A binder for this site has to cover exposed aromatic and aliphatic side chains while accommodating the acidic and basic groups among them, on a surface built from helices, strands and loops. The target is a HicA family toxin of a type II toxin-antitoxin system from Oscillatoriales.

Target sequence: MPTSGFYKLPELDLSDIAIEDVINYVTNHGWKPSKNHSSHLLIFDGPVDNYGEPIRLVLPTNHNYTDAELRMTEAIDLLANVEERDHQEILESLKEIQKQYVSN

The starting design is a helical minibinder of 90 residues: MNEEEKRAHALGRMAMFAETIQRLAGDKSVEETKKKHLEELEKVKVEDLYDEAKKQFKELLKKFKDKLSEEQIFDLTLGFGQAMAPLLLR

Folding the sequences together gives this model.
């Protein structure tokens, strides 16, 4: 049974958000790609935590993976917490990044 | 996050990891471990939430590792660090 007061990941509308939008966002915000051995994950190092270790953001490499939407939601949730911004503010910033990269 | 938000976060994320491990391992006995772990996690001080959650996560992996692939363990470990990072801010 679910217990009252437990955190739940937000239900976000990601239909307009590509993995590349998040990559561009975090790169513009000072996150650095981190080398890893997995072919299905991208890892970015962000600000250091209270133990002096970089916070890591994980993204899927392919939007067709069954867990891709969950991983994208978790990445956005992390960004919201790190930047102390509402999830919708992060989504709006991602959509703005997308507009900047669209060519005509 | 305030103290109530940090506790809710730790409890919710650990419940999610236990449920994920139950699904990946195909082992319903994870539910008993989950209940014990969450009861223990609810009792610790806010400043100890991360250390207790990390202990519980390692216990889950150790107990069920024979039913998880190395790639699944790697993915879960990265996911744990990402999910719990908000407890380590400020």
């Amino acid at each position: 049974m679910p217990t009252s007061g437990f955190y739940k990941l937000p239900e976000l509308d990601l239909s307009d958000i590509a993995i590349e939008d998040v990559i561009n966002y975090v790169t513009n915000h000072g996150w650095k790609p981190s080398k890893n051995h997995s072919s299905h994950l991208l890892i970015f190092d962000g600000p250091v935590d209270n133990y002096g270790e970089p916070i890591r953001l994980v993204l899927p490499t392919n939007h067709n993976y069954t867990d891709a939407e969950l991983r994208m939601t978790e990445a956005i949730d992390l960004l919201a917490n790190v930047e102390e911004r509402d999830h919708q503010e992060i989504l709006e910033s991602l959509k703005e990044i997308q507009k900047q990269y669209v060519s005509n | 996050m305030n103290e109530e938000e940090k506790r809710a976060h730790a409890l919710g994320r650990m419940a999610m990891f236990a449920e994920t491990i139950q699904r990946l391992a195909g082992d319903k006995s994870v539910e008993e471990t989950k209940k014990k772990h969450l009861e223990e996690l609810e009792k610790v001080k806010v400043e100890d939430l991360y250390d207790e959650a990390k202990k519980q996560f390692k216990e889950l992996l150790k107990k069920f590792k024979d039913k998880l692939s190395e790639e699944q363990i790697f993915d879960l470990t990265l996911g744990f660090g990402q999910a719990m990072a908000p407890l380590l801010l400020r």

However plausible, all structures and binding effects here are computed predictions, not measurements. Each candidate is made from, and compared with, the working design, meaning the best so far. Residues belong to the binder unless marked as the target's.

Problem: Met1, in the opening loop, only grazes target Asn81. Does Met1→Leu make the binder bind better?

Solution: No, it is predicted to bind worse. Leucine is just as marginal a contact. Elsewhere, Ala8 gains target Phe6 and Phe74 loses target Ser38, an exchange that does not clearly explain the decline.

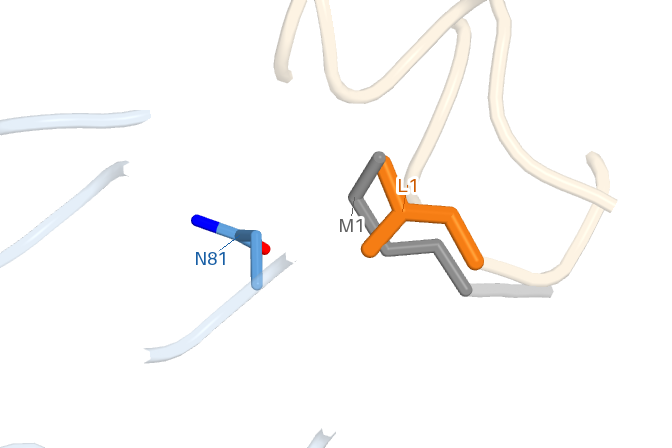
Met1→Leu beside target Asn81, with the old side chain gray, the new one orange and the target blue. The close-ups each come from a single predicted structure, whose polar contacts are dashed; a bond that most other predictions lack is treated as absent in the text.

Problem: In helix 1, Leu11 rests on target Phe6 and Arg13 on target Leu9. Will the target be bound less tightly after Leu11→Val and Arg13→Met?

Solution: Yes, far less tightly, by prediction. Both contacts persist and Met13 adds target Tyr7, but Asp51 loses its hydrogen bond to target Tyr51. Valine's shorter reach or the missing positive charge could be responsible.

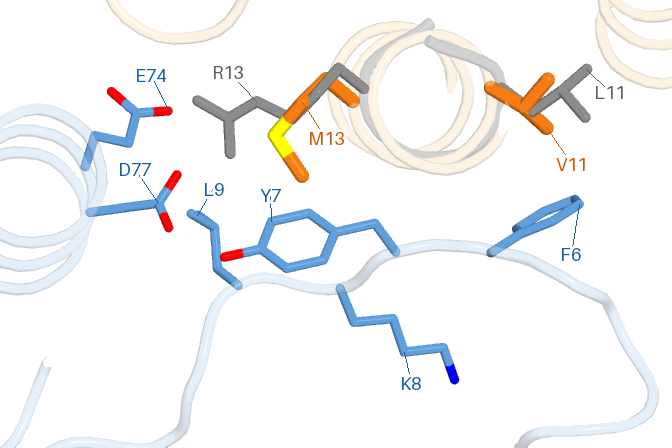
Arg13→Met and Leu11→Val with target Phe6, Tyr7, Leu9, Glu74 and Asp77.

Problem: Glu71 in helix 4 hydrogen-bonds to target His40, while the terminal Arg90 skims target Asn50 and Glu84. Would Glu71→Gln with Arg90→Thr hurt binding?

Solution: No, no real effect is expected, and neither is kept. Gln71 touches target His40 without the hydrogen bond, and the Thr90 backbone bonds to target Asn50, perhaps compensating.

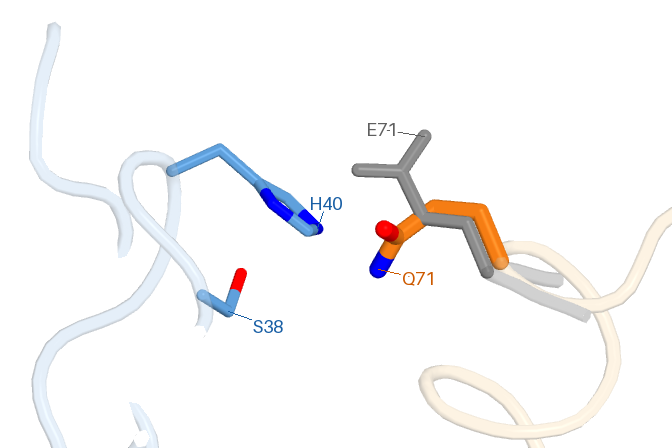
Glu71→Gln near target Ser38 and His40.

Problem: Gly79 in helix 4 has no lasting contact with the target. Does Gly79→Asp sacrifice binding strength?

Solution: No, predicted strength improves, and Asp79 joins the working design. Its carboxylate forms a salt bridge with target Arg71, the likely source of the gain. Elsewhere, Glu31 gains a hydrogen bond and Phe74 leaves target Ser38.

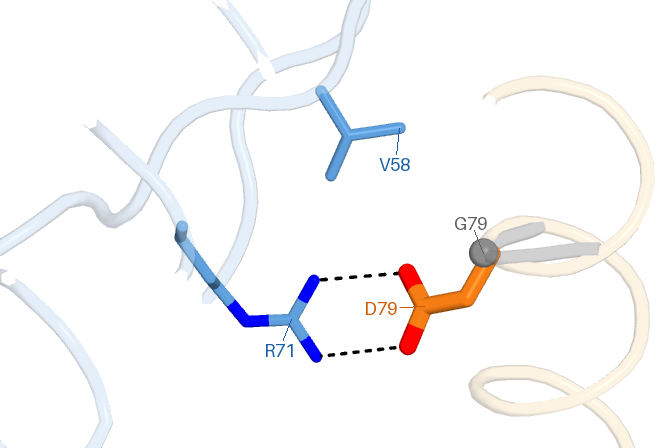
Gly79→Asp with target Val58 and Arg71.

Problem: Glu31 in helix 2 now hydrogen-bonds to the backbone of target Met1. Does the Glu31→Met variant still hold on as well?

Solution: Yes, about as well in the model. Met31 finds no regular partner, suggesting that the bond to the target's chain end is worth little. Glu31 stays.

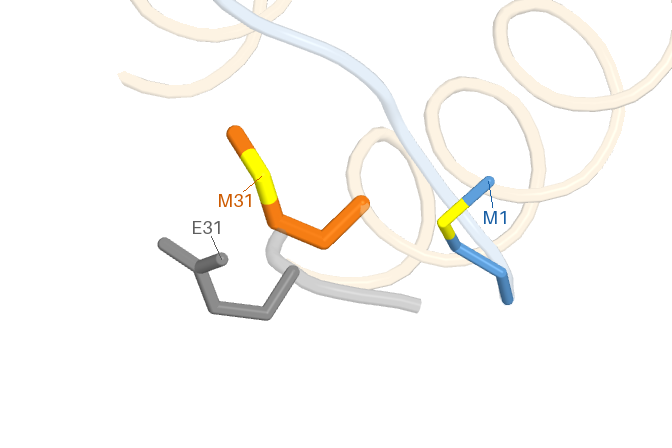
Glu31→Met with target Met1.

Problem: Glu42 in helix 2 brushes target Phe6. If the working design acquires Glu42→Met, which way does binding move?

Solution: Upward, the prediction says, so Met42 is carried forward. It too scarcely reaches target Phe6, and Glu31 loses its hydrogen bond, so the contacts do not explain the gain. Possibly an uncharged side chain is a better neighbor for the aromatic ring.

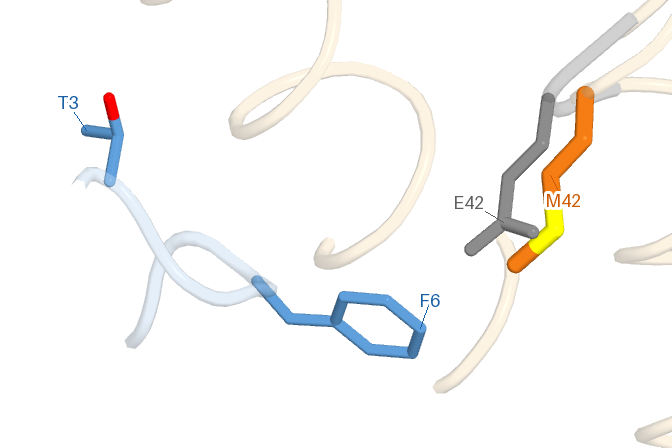
Glu42→Met near target Thr3 and Phe6.

Problem: His9 in helix 1 lies against target Tyr7. Gln82 in helix 4 hydrogen-bonds to the backbone of target Val58 and touches target Val58, Glu74 and Leu78. Do His9→Leu and Gln82→Asn improve binding?

Solution: No, modelled binding is much worse. Leu9 still meets target Tyr7, but Asn82 retains only target Glu74. The binder shifts, breaking Ala8's backbone bond to target Tyr7 and Leu11's contact with target Phe6. Asparagine may be too short to reach the target strand, though neither replacement is tested alone.

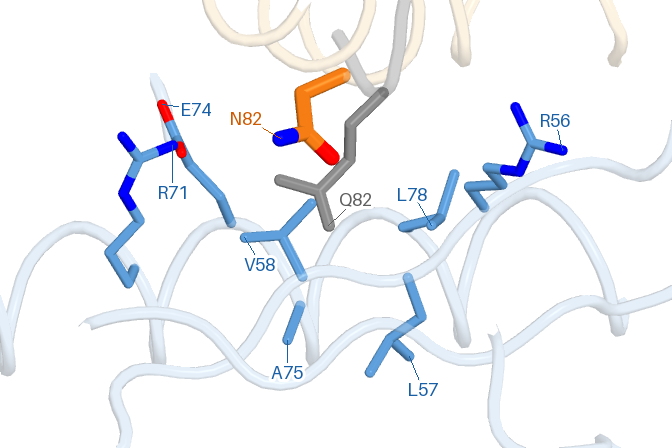
Gln82→Asn among target Val58, Glu74 and Leu78.

Problem: Tyr50 in helix 3 leans on target Tyr51, and Pro86 in helix 4 on target Asn81. Will the target be held less tightly after Tyr50→Lys and Pro86→Met?

Solution: Yes, the computed loss is large. Met86 spreads over target Asp77, Leu78 and Asn81, but Lys50 and Asp51 both let go of target Tyr51, and Arg13 loses a salt bridge to target Asp77. These losses apparently outweigh the added packing.

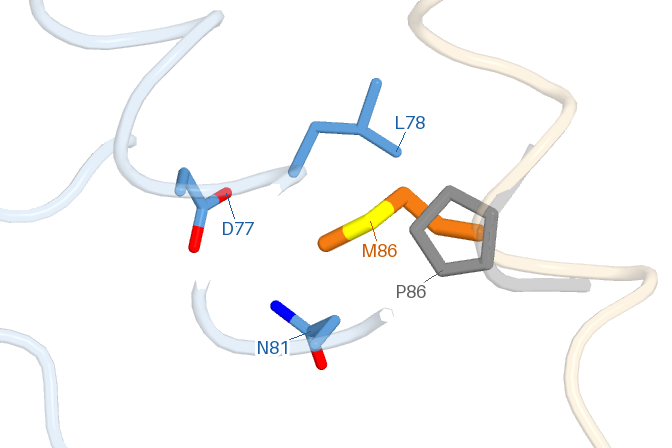
Pro86→Met with target Asp77, Leu78 and Asn81.

Problem: Ala8 in helix 1 shares a backbone hydrogen bond with target Tyr7, and Pro86 touches target Asn81. Would Ala8→Leu with Pro86→Trp hurt how the binder sticks?

Solution: Yes, the pair is predicted to hurt badly. Both contacts survive and Leu8 adds target Gly5 and Phe6, yet Leu38 leaves that phenylalanine and Leu88 loses its backbone-to-backbone bond with target Asn50. Extra bulk at either position may disturb the fit elsewhere.

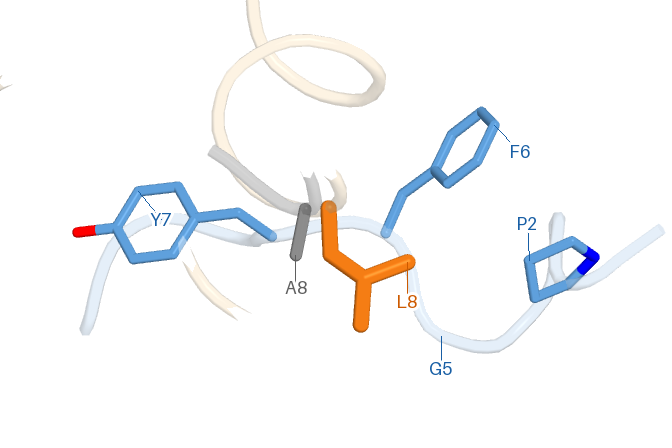
Ala8→Leu beside target Gly5, Phe6 and Tyr7.

Problem: Leu11 sits against target Phe6, as does its helix 1 neighbor Ala15. Does Leu11→Ile sacrifice binding strength?

Solution: Yes, predicted strength falls. Ile11 still touches the ring, but Ala15 no longer does. Since the two side chains are equal in size, shape probably matters here.

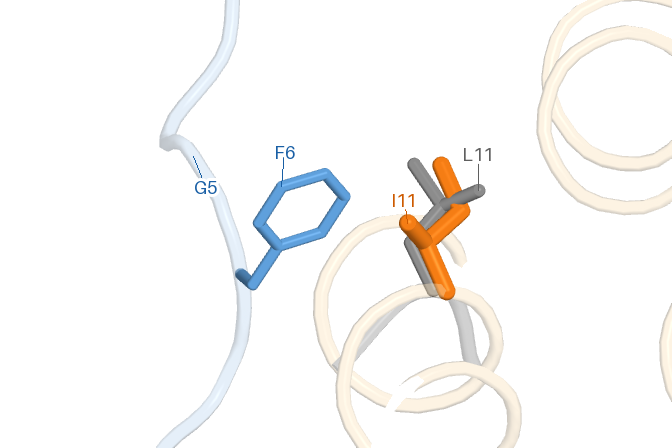
Leu11→Ile with target Gly5 and Phe6.

Problem: Met42 lies at the fringe of target Phe6. Leu88 in helix 4 contacts target Asp49 and Tyr51, and its backbone bonds to target Asn50. Does a variant with Met42→Phe and Leu88→Phe hold on as well as before?

Solution: No, it is expected to hold on far less well. Phe88 keeps leucine's contacts and Phe42 makes no stable ones, while Tyr50 and Asp51 both lose target Tyr51. The larger ring at 88 may crowd that tyrosine, although Phe42 could also contribute.

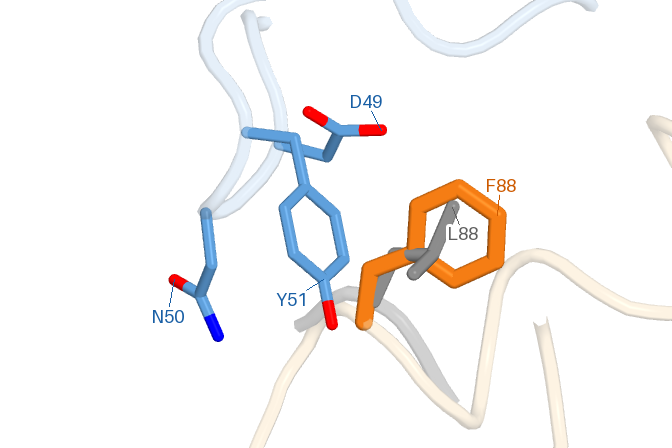
Leu88→Phe with target Asp49, Asn50 and Tyr51.

Problem: Leu11 and Leu38 meet target Phe6 from helices 1 and 2. With Leu11→Met and Leu38→Ile, which direction would binding move?

Solution: Downward, according to the model. Both new side chains reach target Phe6, but Ala15 again loses it. This suggests that hydrophobic character alone is not enough around this ring.

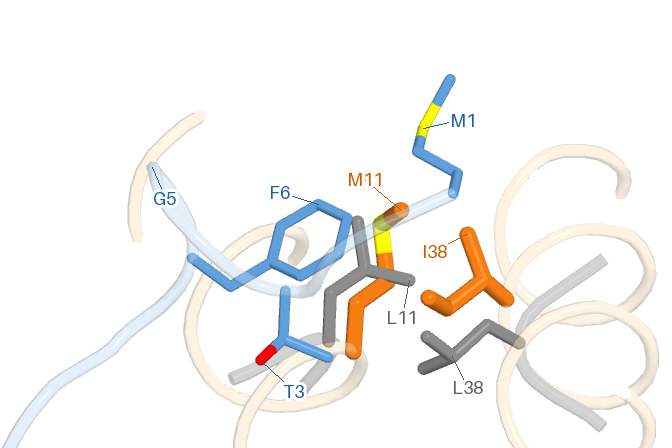
Leu38→Ile and Leu11→Met near target Thr3, Gly5 and Phe6.

Problem: Tyr50 sets its ring against target Tyr51. Does Tyr50→Leu make the binder bind better?

Solution: No, computed binding is worse. Leu50 fails to keep the contact, and Asp51 loses its hydrogen bond, as in the Lys50 candidate. The aromatic ring plausibly holds target Tyr51 in position for that bond.

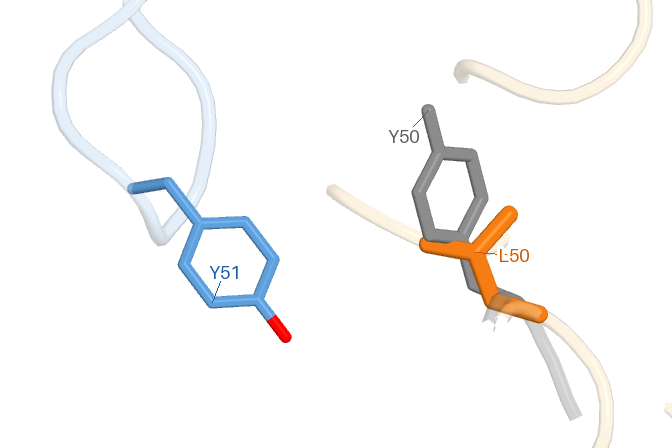
Tyr50→Leu with target Tyr51.

Problem: Glu4 in helix 1 has no consistent partner, while Phe74 in helix 4 touches target His37. Will the target be bound less tightly after Glu4→Met and Phe74→Leu?

Solution: No, about equally tightly in the prediction, and the working design is unchanged. Neither new side chain settles on the target, so the Phe74 contact appears dispensable.

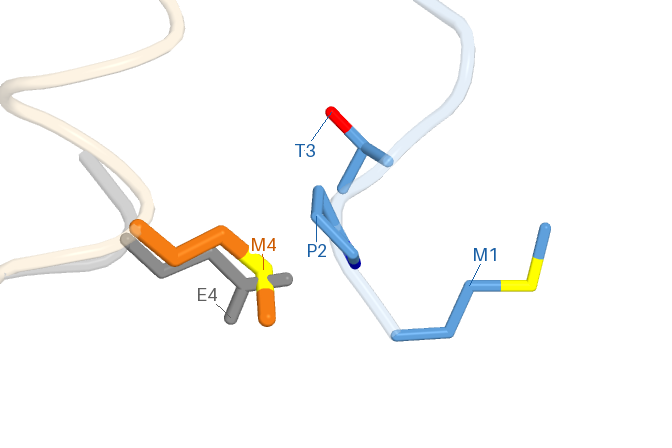
Glu4→Met with target Met1, Pro2 and Thr3.

Problem: Gly12 in helix 1 lightly meets target Phe6 and Tyr7, and Phe74 rests on target His37. Would Gly12→Ala with Phe74→Leu hurt binding?

Solution: Yes, severe harm is predicted. Ala12 presses on target Tyr7 and Leu74 touches target His37 and Ser38, but Ala8 and His9 lose their links to target Tyr7, and Leu11 leaves target Phe6. Because the previous candidate tolerates Leu74, suspicion falls on the added methyl group, which may push the target loop away from helix 1.

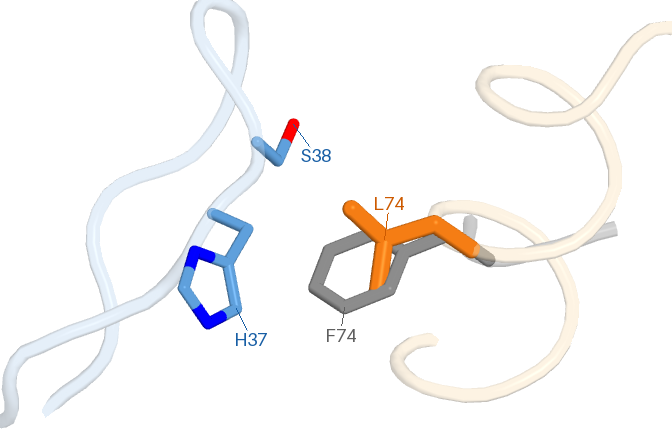
Phe74→Leu near target His37 and Ser38.

Problem: His9 contacts target Tyr7, and Asp75 in helix 4 touches and hydrogen-bonds to target His40. Do His9→Arg and Asp75→Ala sacrifice binding strength?

Solution: No, modelled strength improves, and both enter the working design. Arg9 keeps the packing against target Tyr7, hydrogen-bonds to it and forms a salt bridge with target Asp77. Ala75 gives up target His40 and only skims target Leu41 and Arg71. Arginine's reach and charge offer a likely explanation, but the two effects are not separated.

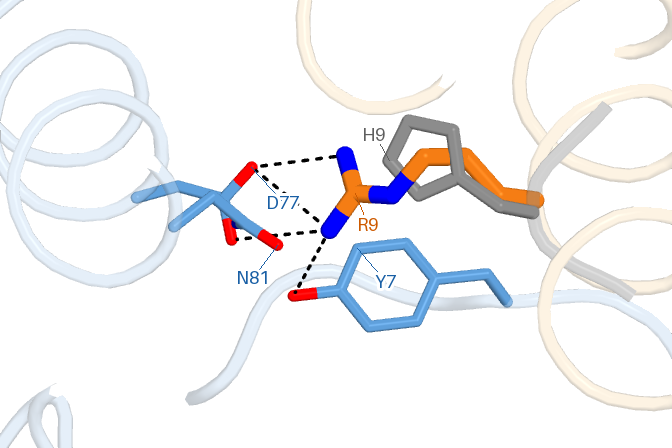
His9→Arg with target Tyr7, Asp77 and Asn81.

Problem: Pro86, late in helix 4, abuts target Asn81. Does the Pro86→Val variant still hold the target as well?

Solution: No, it is predicted to hold less well. Valine makes the same contact, leaving the loss unexplained. Proline may shape the end of this helix, which would also fit the declines in the methionine and tryptophan candidates.

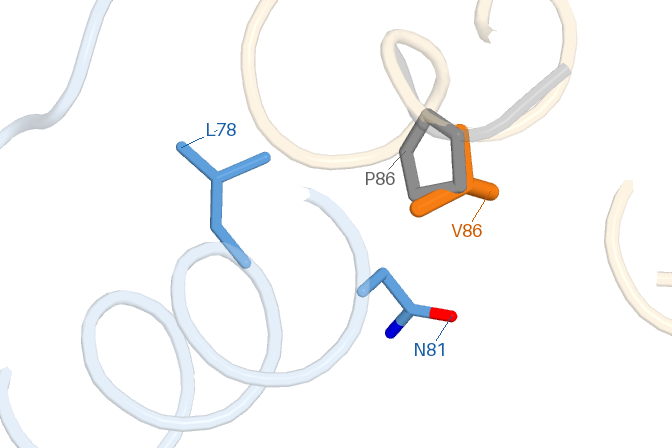
Pro86→Val beside target Leu78 and Asn81.

The best design overall carries His9→Arg, Glu42→Met, Asp75→Ala and Gly79→Asp. It is predicted to bind far better than the starting design, and its interface is modelled with confidence.

Final sequence: MNEEEKRARALGRMAMFAETIQRLAGDKSVEETKKKHLEELMKVKVEDLYDEAKKQFKELLKKFKDKLSEEQIFALTLDFGQAMAPLLLR

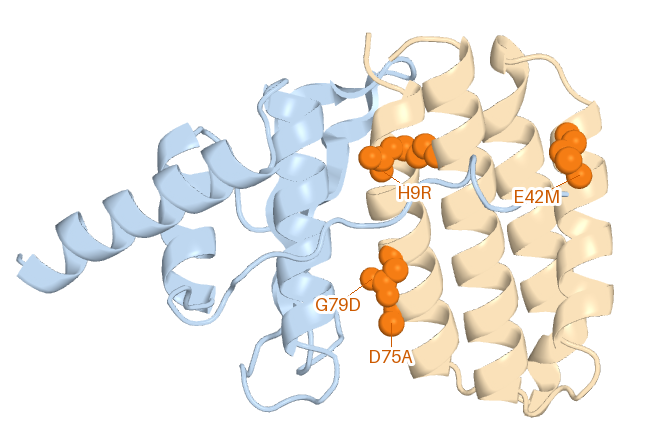
The final complex, with the target pale blue, the binder pale orange and the side chains that differ from the start as orange spheres.

For this target, the predictions favor a close nonpolar fit around target Phe6, supplied by Ala8, Leu11, Ala15 and Leu38, with the Ala8 backbone bonded to target Tyr7 and Gly12 apparently leaving room. Nearby, position 42 does better with methionine, which ends up against target Met1, than with glutamate.

They also favor complementary charges along the target's helix: Asp79 opposite target Arg71, Arg9 opposite target Asp77, and Arg13 reaching both target Glu74 and Asp77. Gln82 has the length to bond to the backbone of target Val58, while Leu78 covers target Ile43 and Leu89 covers target Ile55 and Val82. Target Tyr51 is best served by an aromatic ring at 50, a hydrogen-bonding partner at 51 and leucine at 88.

The predictions argue against reshaping Leu11, removing the ring at 50, or replacing Pro86. Less certainly, since the evidence comes from paired replacements, they discourage shortening Gln82 or adding bulk at 8, 12 or 88. A larger side chain can gain contacts of its own while the binder loses others elsewhere.